# An antibody Fv against a bacterial nucleotidyltransferase domain protein

The starting design is an antibody Fv modelled against a bacterial polymerase beta nucleotidyltransferase domain-containing protein.

Target: MQQSTIVHDLSTVSNRRRILDRELERCLNLLLEHGDPEKVILFGTLAHGTIHEWSDIDLVVVEETSLPFFRRLKRLRKLLRPRVAMDIVMYTPVEFERLCAERSFFQEEILAKGKTLYEREN

Starting design: VH: QVQLVQSGAEVKKPGSSVKVSCKASGGNFATLTISWVRQAPGQGLEYLGYIRFKTDETRYNQKFKGRVTITADKSTSTAYMELSSLRSEDTAVYYCAREEEIYFYGPYQSYWGQGTMVTVSS VL: DVVMTQSPLSLPVTLGQPASISCRSSQSLLDPDGPERLYWFQQRPGQSPRRLIYKVSNRVSGVPDRFSGSGSGTDFTLKISRVEAEDVGVYYCMQSSHFPRTFGQGTKLEIK

Here is the predicted structure of the unmutated complex.
């Protein structure tokens, strides 16, 4: 019985998944320790698709802030220093609610297909 | 792992105050929120309010406006709930609870203290 | 405040048979940003409550798969596919979509 072949195939997929999960955990902990997010959502292929060796991490952070939009990205990348390819964007709660009401990308890719990683208790 | 330990039972007279403590251990303290819920004998559950340790944000059920104060001591990871102007209908078991709001680590969990019986009688 | 109405309030069940508990909210719990903040708790005799289901249908770790949650908007259901002796206790729904959090009255599940 060829147990090693089955284990190696699962191990290859599991290794990429494990790398991404470790990076997600690291980033989520930094976001929660150094910010005050209301919600963190994973979207894109990691949230709903087949994992590939080139799969990215795609995150939405919902957090109240007075920073202009482009400075939020700089702050986030300096904080996280991503170790894998990553797209991350921060919206205020008001901005996020409006985008979810008005934009099909948010309705389809974030709300319908996304995976909530963190949500603040009410 | 995560554990909430509350102070012991109290017998109080109408018009007095009671202060119940809730010490948290284990888990992720970056998102620590302690909620308070009570249960009168043979009755259901009633929410009192919460405190977020990170920000000291408190929010109270309006039913108890002016009578409930929730505080925290970050150095001991202990929350306190004080109920003033006690009446006989305040006789109940008082619970503290924390919730792990991070869905990434696995299934969502919640943890309740053992309860503190507060008896208000003449 | 949002009123949560459970039915039945008393639920005697024969071992191995299914059980179903209804929970209705006085206001919609629909959340444009995700599943409703609707939860189910179990309180065994002499114990603190414990969460069984979060956000309508998600089982907490260690909760047997015979427990399932469903529903949307104002109407929600907890089902137990085959009741076991350890399932005895009081079951509460709770919403946290609207502050303050509010609980249903409780459903006491007993073995006939």
């Amino acid at each position: 019985m060829q147990q090693s072949t089955i284990v190696h195939d699962l191990s290859t997929v599991s290794n990429r998944r494990r790398i991404l999960d470790r990076e997600l955990e690291r980033c989520l902990n930094l976001l929660l320790e150094h910010g005050d997010p209301e919600k963190v959502i994973l979207f894109g292929t990691l949230a709903h698709g087949t994992i590939h060796e080139w799969s990215d991490i795609d995150l939405v952070v919902v957090e109240e802030t007075s920073l202009p939009f482009f400075r939020r990205l700089k702050r986030l990348r300096k904080l996280l220093r991503p170790r894998v390819a990553m797209d991350i964007v921060m919206y205020t709660p008001v901005e996020f609610e409006r985008l979810c009401a008005e934009r099909s990308f948010f309705q389809e890719e974030i709300l319908a297909k996304g995976k909530t990683l963190y949500e603040r208790e009410n | 792992q995560v554990q909430l330990v509350q102070s012991g039972a109290e017998v109080k007279k109408p018009g007095s105050s009671v202060k119940v403590s809730c010490k948290a251990s284990g888990g992720n303290f970056a998102t620590l929120t302690i909620s308070w819920v009570r249960q009168a004998p043979g009755q259901g559950l009633e929410y009192l309010g919460y405190i977020r340790f990170k920000t000291d944000e408190t929010r109270y059920n309006q039913k108890f406006k002016g009578r409930v104060t929730i505080t925290a001591d970050k150095s001991t990871s202990t929350a306190y709930m004080e109920l003033s102007s006690l009446r006989s209908e305040d006789t109940a078991v008082y619970y503290c609870a924390r919730e792990e709001e991070i869905y990434f680590y696995g299934p969502y969990q919640s943890y309740w203290g053992q309860g503190t019986m507060v008896t208000v009688s003449s | 405040d949002v009123v949560m109405t459970q039915s039945p309030l008393s639920l005697p069940v024969t071992l191995g048979q299914p059980a179903s508990i209804s929970c209705r909210s006085s206001q919609s719990l629909l959340d444009p940003d995700g599943p409703e903040r609707l939860y189910w708790f179990q309180q065994r005799p002499g114990q603190s409550p414990r969460r069984l289901i979060y956000k309508v249908s998600n089982r907490v770790s260690g909760v047997p798969d015979r427990f399932s949650g469903s529903g949307s908007g104002t109407d929600f259901t907890l089902k137990i596919s085959r009741v076991e002796a350890e399932d005895v206790g009081v079951y509460y729904c709770m919403q946290s979509s609207h502050f303050p959090r509010t609980f249903g009255q409780g459903t006491k599940l007993e073995i006939k």

Binder residues carry H: (heavy) or L: (light), and target residues have no prefix. Numbering is sequential along each chain.

CDR-H3 lies between the target helix bearing Leu24, Glu25 and Leu32 and the strand from Thr116 to Glu119. CDR-H2 reaches Asp36, while basic light-chain residues meet Glu119 and Glu121 near the C-terminus. All structures and binding effects here are a prediction model's presumably sensible guesses, and none is measured. Each mutant is compared with the template, the best design so far.

## Asp36 and the C-terminal tail

H:Arg52 forms a salt bridge with Asp36 and rests against Arg120, while the L:Ser96 backbone hydrogen-bonds to Asn122. What do H:R52Y and L:S96N do together?

Predicted affinity decreases sharply, and the mutant cannot be placed reliably on the target. Losing the Asp36 charge pair is a plausible cause, but the two substitutions cannot be separated.

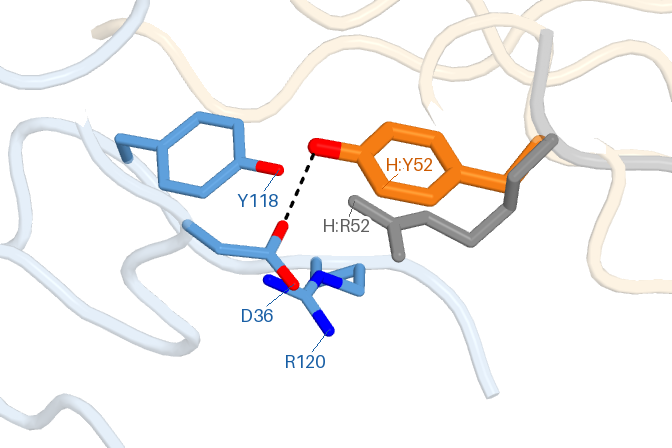
H:R52Y is shown with the old side chain in gray, the new one in orange, and target residues Asp36, Tyr118 and Arg120 in blue. The close-ups each come from a single predicted structure, whose polar contacts are dashed; the description keeps to bonds found in a majority of the models.

L:Arg101 pairs with Glu121 and hydrogen-bonds to the Asn122 backbone. What follows from L:R101P?

It is predicted to impair binding severely, leaving no trustworthy pose. Proline offers neither charge nor a hydrogen-bond donor, and may also reshape CDR-L3.

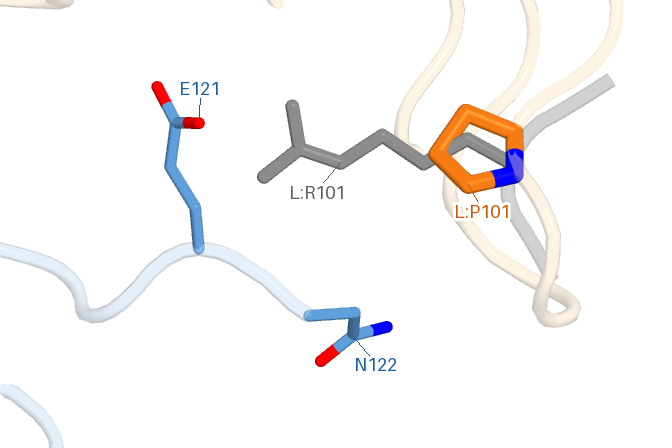
L:R101P is shown with Glu121 and Asn122.

H:Tyr105 leans on Glu25, and L:Arg37 engages both Glu119 and the Arg120 backbone. How does H:Y105N with L:R37N fare?

Predicted binding is essentially unchanged, so the template stays. H:Asn105 makes no lasting contact and L:Asn37 only grazes Asn122, while H:Glu101 gains contact with Glu119. The remaining interface apparently compensates.

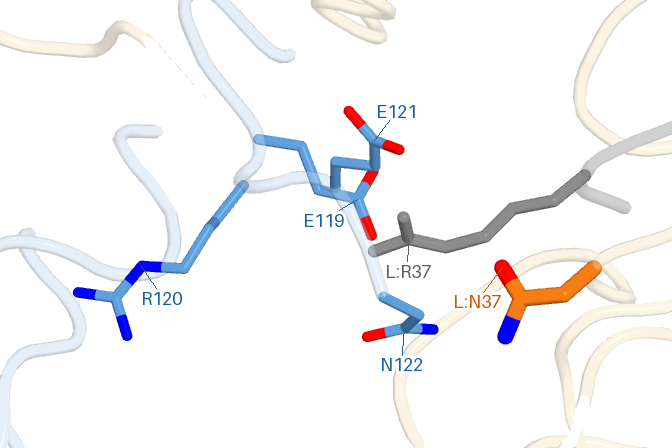
L:R37N is shown with the stretch from Glu119 to Asn122.

## CDR-H3 and CDR-L3

H:Tyr103 lies along Thr116, Leu117 and Glu119, pairing backbones with Leu117. H:Phe104 contacts Asp21, Leu24, Glu25 and Leu117. What happens with H:Y103W and H:F104L?

Predicted affinity holds about level, and neither is kept. The tryptophan touches Leu24, Lys115 and Leu117 without the backbone bond, the leucine touches Glu25, and L:Arg101 loses its salt bridge. The larger ring may offset these losses by taking over some of the phenylalanine's packing.

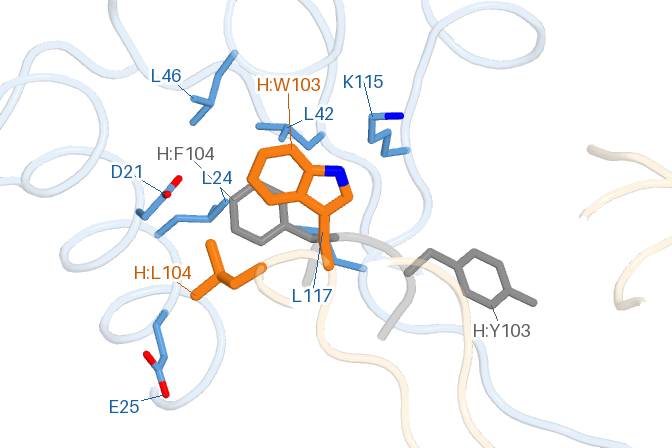
H:Y103W and H:F104L are shown near Leu24, Glu25, Lys115 and Leu117, with the old binder laid onto the new pose.

What if H:F104Y simply adds a hydroxyl to that ring between the helix and Leu117?

Predicted binding is again about unchanged. Tyrosine keeps Leu24 and Leu117, trading Asp21 and Glu25 for Lys115 and a hydrogen bond to Arg17, seemingly an even exchange.

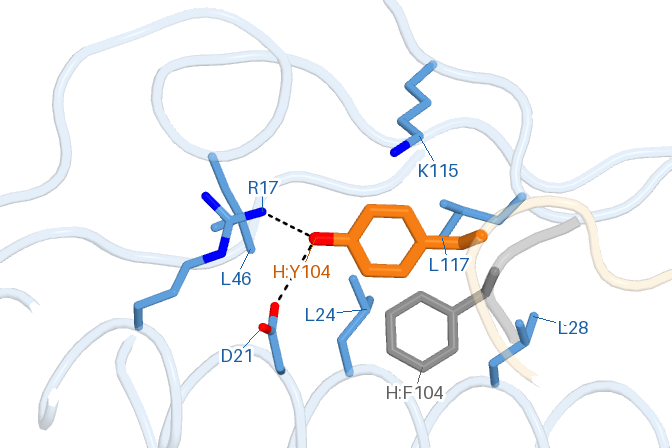
H:F104Y is shown with Arg17, Leu24, Lys115 and Leu117.

How does L:R101Y fare, placing an aromatic ring where arginine meets Glu121 and Asn122?

Predicted binding is greatly reduced, with no dependable pose. Since two very different replacements share this result, the likely cause is loss of arginine's charge and hydrogen bonding.

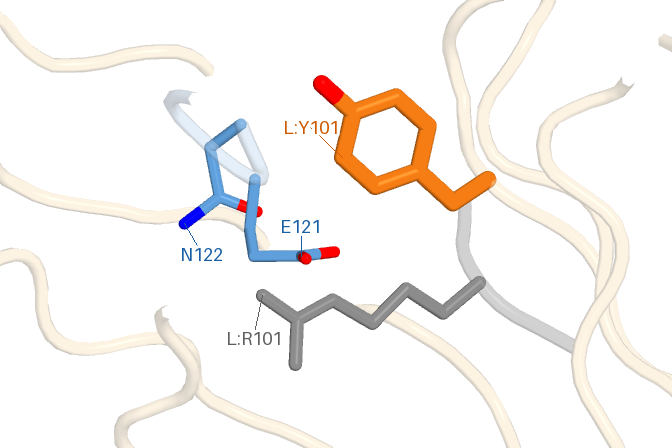
L:R101Y is shown with Glu121 and Asn122.

H:Glu101 sits against Tyr118, near the like-charged Glu121, and H:Phe104 still spans the helix and Leu117. What do H:E101R and H:F104L yield?

Predicted affinity increases, and this mutant becomes the template. Arginine keeps the Tyr118 contact, and leucine settles against Leu24 and Glu25. Relief of repulsion or a better fit against the helix could contribute, but neither substitution is isolated here.

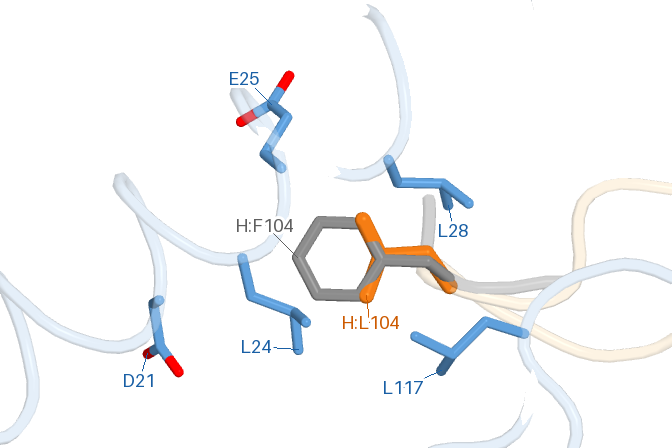
H:F104L is shown with Asp21, Leu24, Glu25, Leu28 and Leu117.

## CDR-L1 and the surface around Lys39

Neither L:Asp31 nor L:Ser97 holds a steady target contact in this template. Do L:D31R and L:S97T matter?

They are predicted to improve binding, and both are carried forward. L:Arg31 forms a salt bridge with Glu119 despite lying near Lys39, while L:Thr97 just brushes Asn122. The new charge pair is the likelier contributor, although L:Arg51 loses one with Glu121.

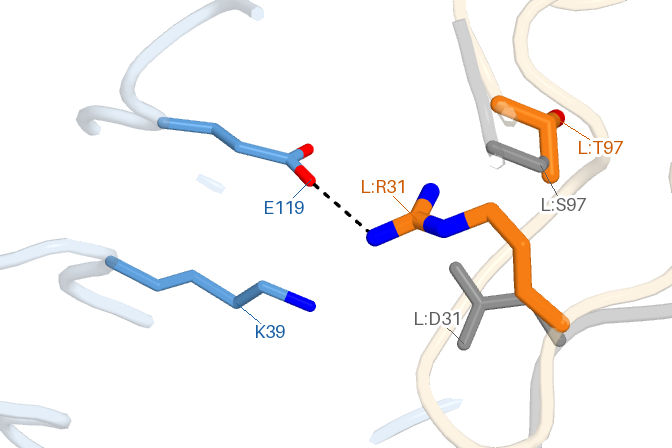
L:D31R and L:S97T are shown with Lys39 and Glu119.

H:Thr55 scarcely reaches Asp36. L:Asp33 holds Lys39 by a salt bridge and a backbone hydrogen bond, and lies against Phe96 and Glu97. What comes of H:T55R with L:D33K?

Predicted affinity decreases steeply. H:Arg55 gains a salt bridge with Asp36, but L:Lys33 leaves Lys39 for Ile41, Leu111 and Gly114. Repulsion from Lys39 probably displaces it, at a cost the new bridge does not repay.

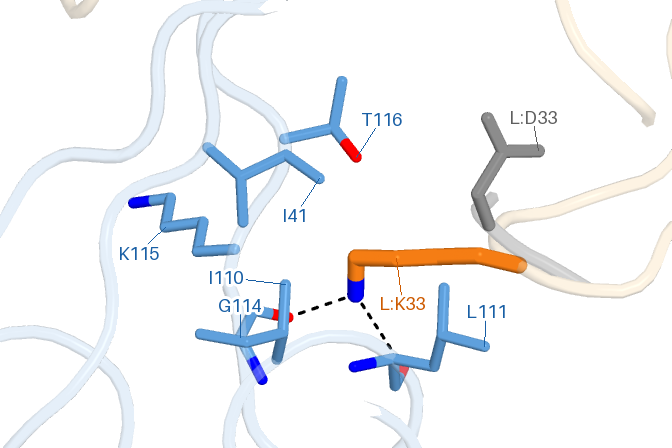
L:D33K is shown near Ile41, Leu111 and Gly114, with the old binder laid onto the new pose.

L:D33N neutralizes that same partner of Lys39, and L:T97H enlarges a residue skimming Asn122. What is their joint effect?

Predicted binding is reduced. Asparagine keeps the backbone bond to Lys39 and touches Phe96 and Cys100, while the histidine backbone bonds to Asn122. The missing salt bridge may explain the loss, which is milder than with charge reversal, though both mutants carry a second substitution.

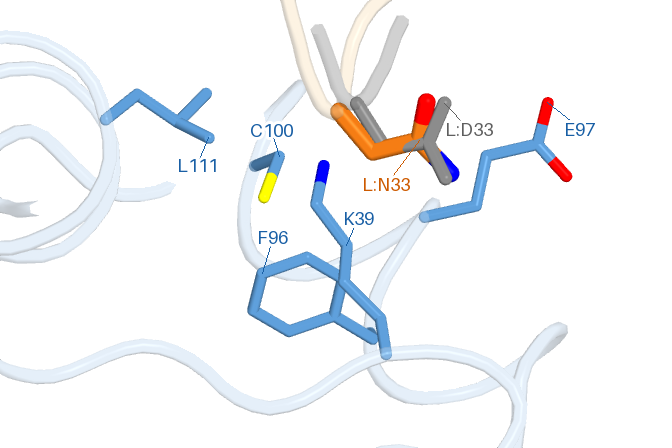
L:D33N is shown with Lys39, Phe96, Glu97 and Cys100.

H:Arg52 still pairs with Asp36, and L:Pro32 rests on Glu97. What about H:R52G with L:P32R?

The pair is predicted to impair binding greatly. Glycine has no stable contact, and the new arginine only grazes Glu97, Cys100, Ala101 and Leu111. Both mutants lacking H:Arg52 fare badly, suggesting its salt bridge matters, though removing proline may also loosen CDR-L1.

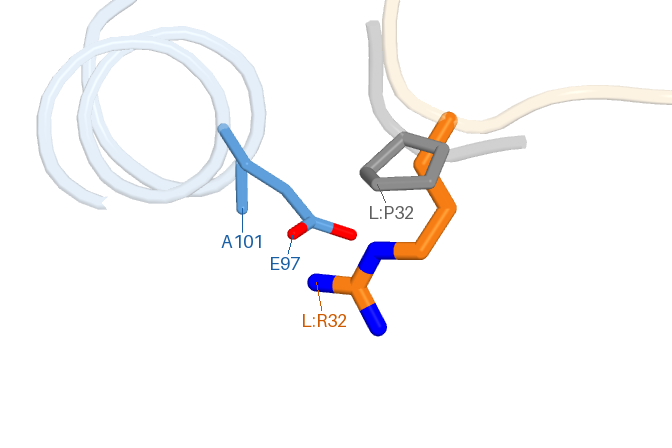
L:P32R is shown with Glu97 and Ala101.

## CDR-H1 and CDR-H2

H:Ala30 makes only glancing contact with Leu32 and Glu33. What does H:A30Y do?

Predicted binding is about unchanged, and the template stays. Tyrosine lies more fully against both residues, but added contact at this rim apparently counts for little.

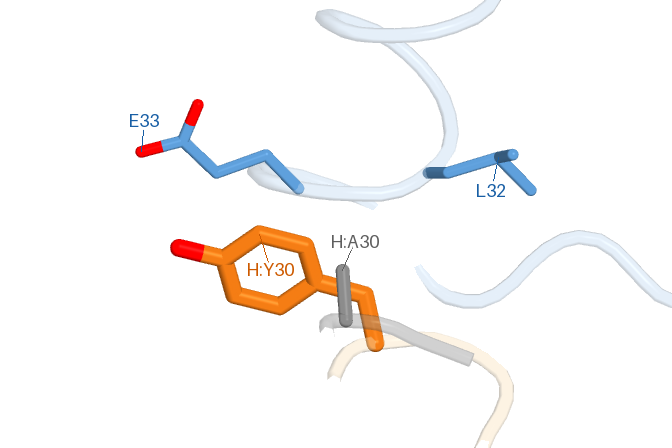
H:A30Y is shown with Leu32 and Glu33.

H:Tyr50 sits against Asn122. What happens when H:Y50F removes its hydroxyl?

Predicted affinity stays much the same. Contact with Asn122 becomes marginal while H:Ala30 settles onto Leu32, so the hydroxyl seems dispensable.

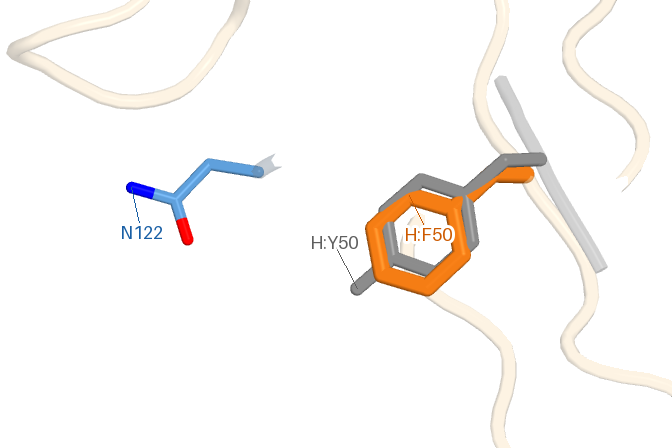
H:Y50F is shown with Asn122.

## CDR-H3 along the C-terminal strand

H:Arg101 contacts Tyr118. What does H:R101E, restoring the starting residue, do in this template?

Predicted binding is improved, and the mutant becomes the template. Glutamate lies along Tyr118 to Glu121, hydrogen-bonds to Tyr118 and the Glu121 backbone, and pairs its own backbone with that of Glu119. This close fit probably outweighs the nearby negative charge, which light-chain arginines may offset. The earlier gain from H:E101R with H:F104L may therefore owe more to leucine, although the light chain has since changed.

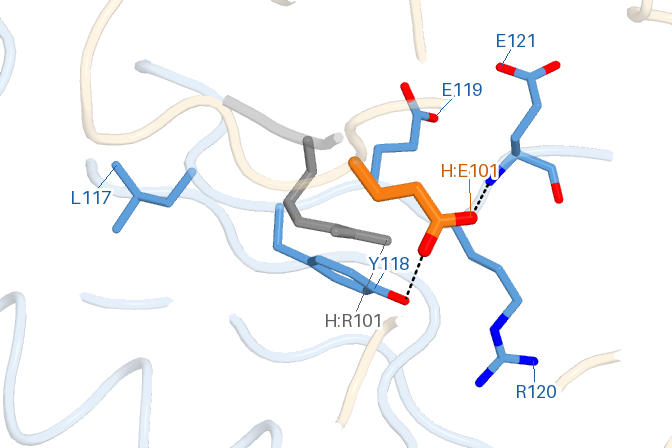
H:R101E is shown with the stretch from Leu117 to Glu121.

H:Tyr103 now covers Thr116 to Tyr118, and L:Lys55 forms a salt bridge with Glu119. What results from H:Y103R and L:K55D?

Predicted binding is roughly unchanged, and neither is adopted. L:Asp55 loses steady contact, but H:Arg103 pairs with Glu119 while keeping Thr116 and the backbone bond to Leu117. One salt bridge seems to replace the other.

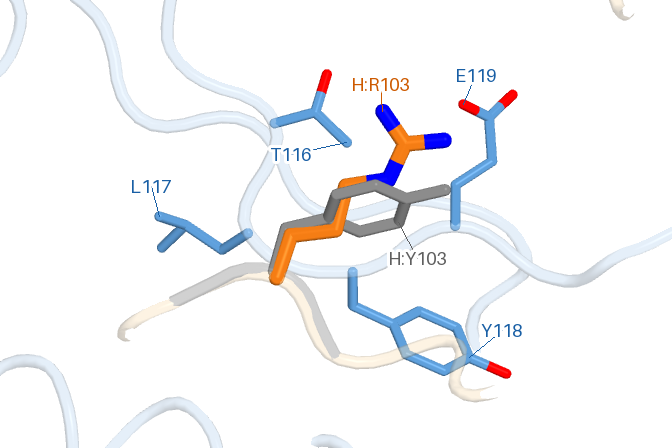
H:Y103R is shown with the strand from Thr116 to Glu119.

## The whole interface

The best design overall is: VH: QVQLVQSGAEVKKPGSSVKVSCKASGGNFATLTISWVRQAPGQGLEYLGYIRFKTDETRYNQKFKGRVTITADKSTSTAYMELSSLRSEDTAVYYCAREEEIYLYGPYQSYWGQGTMVTVSS VL: DVVMTQSPLSLPVTLGQPASISCRSSQSLLRPDGPERLYWFQQRPGQSPRRLIYKVSNRVSGVPDRFSGSGSGTDFTLKISRVEAEDVGVYYCMQSTHFPRTFGQGTKLEIK

It differs from the start by H:F104L, L:D31R and L:S97T. Its predicted binding is greatly improved, and its interface is modelled with confidence.

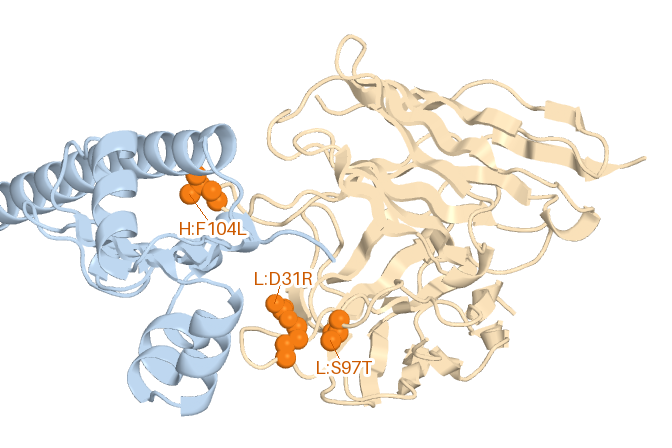
The final complex is shown with the target in pale blue, the binder in pale orange, and side chains that differ from the start as orange spheres.

The predictions favor a CDR-H3 that pairs backbones with the target's Leu117 and Glu119, with glutamate at H:101 and leucine at H:104 against the helix. Aromatic residues also fit H:104, and H:103 accepts several large side chains in the combinations tried.

Around this core, they favor arginine at H:52 for Asp36, at L:101 for the C-terminal tail and probably at L:31 for Glu119, plus aspartate at L:33 for Lys39. They argue against replacing L:Arg101 and, less directly, against removing H:Arg52 or the negative charge at L:33. Extra bulk at H:30 brings no clear predicted gain, and positive charge is best placed site by site, even on this acidic surface.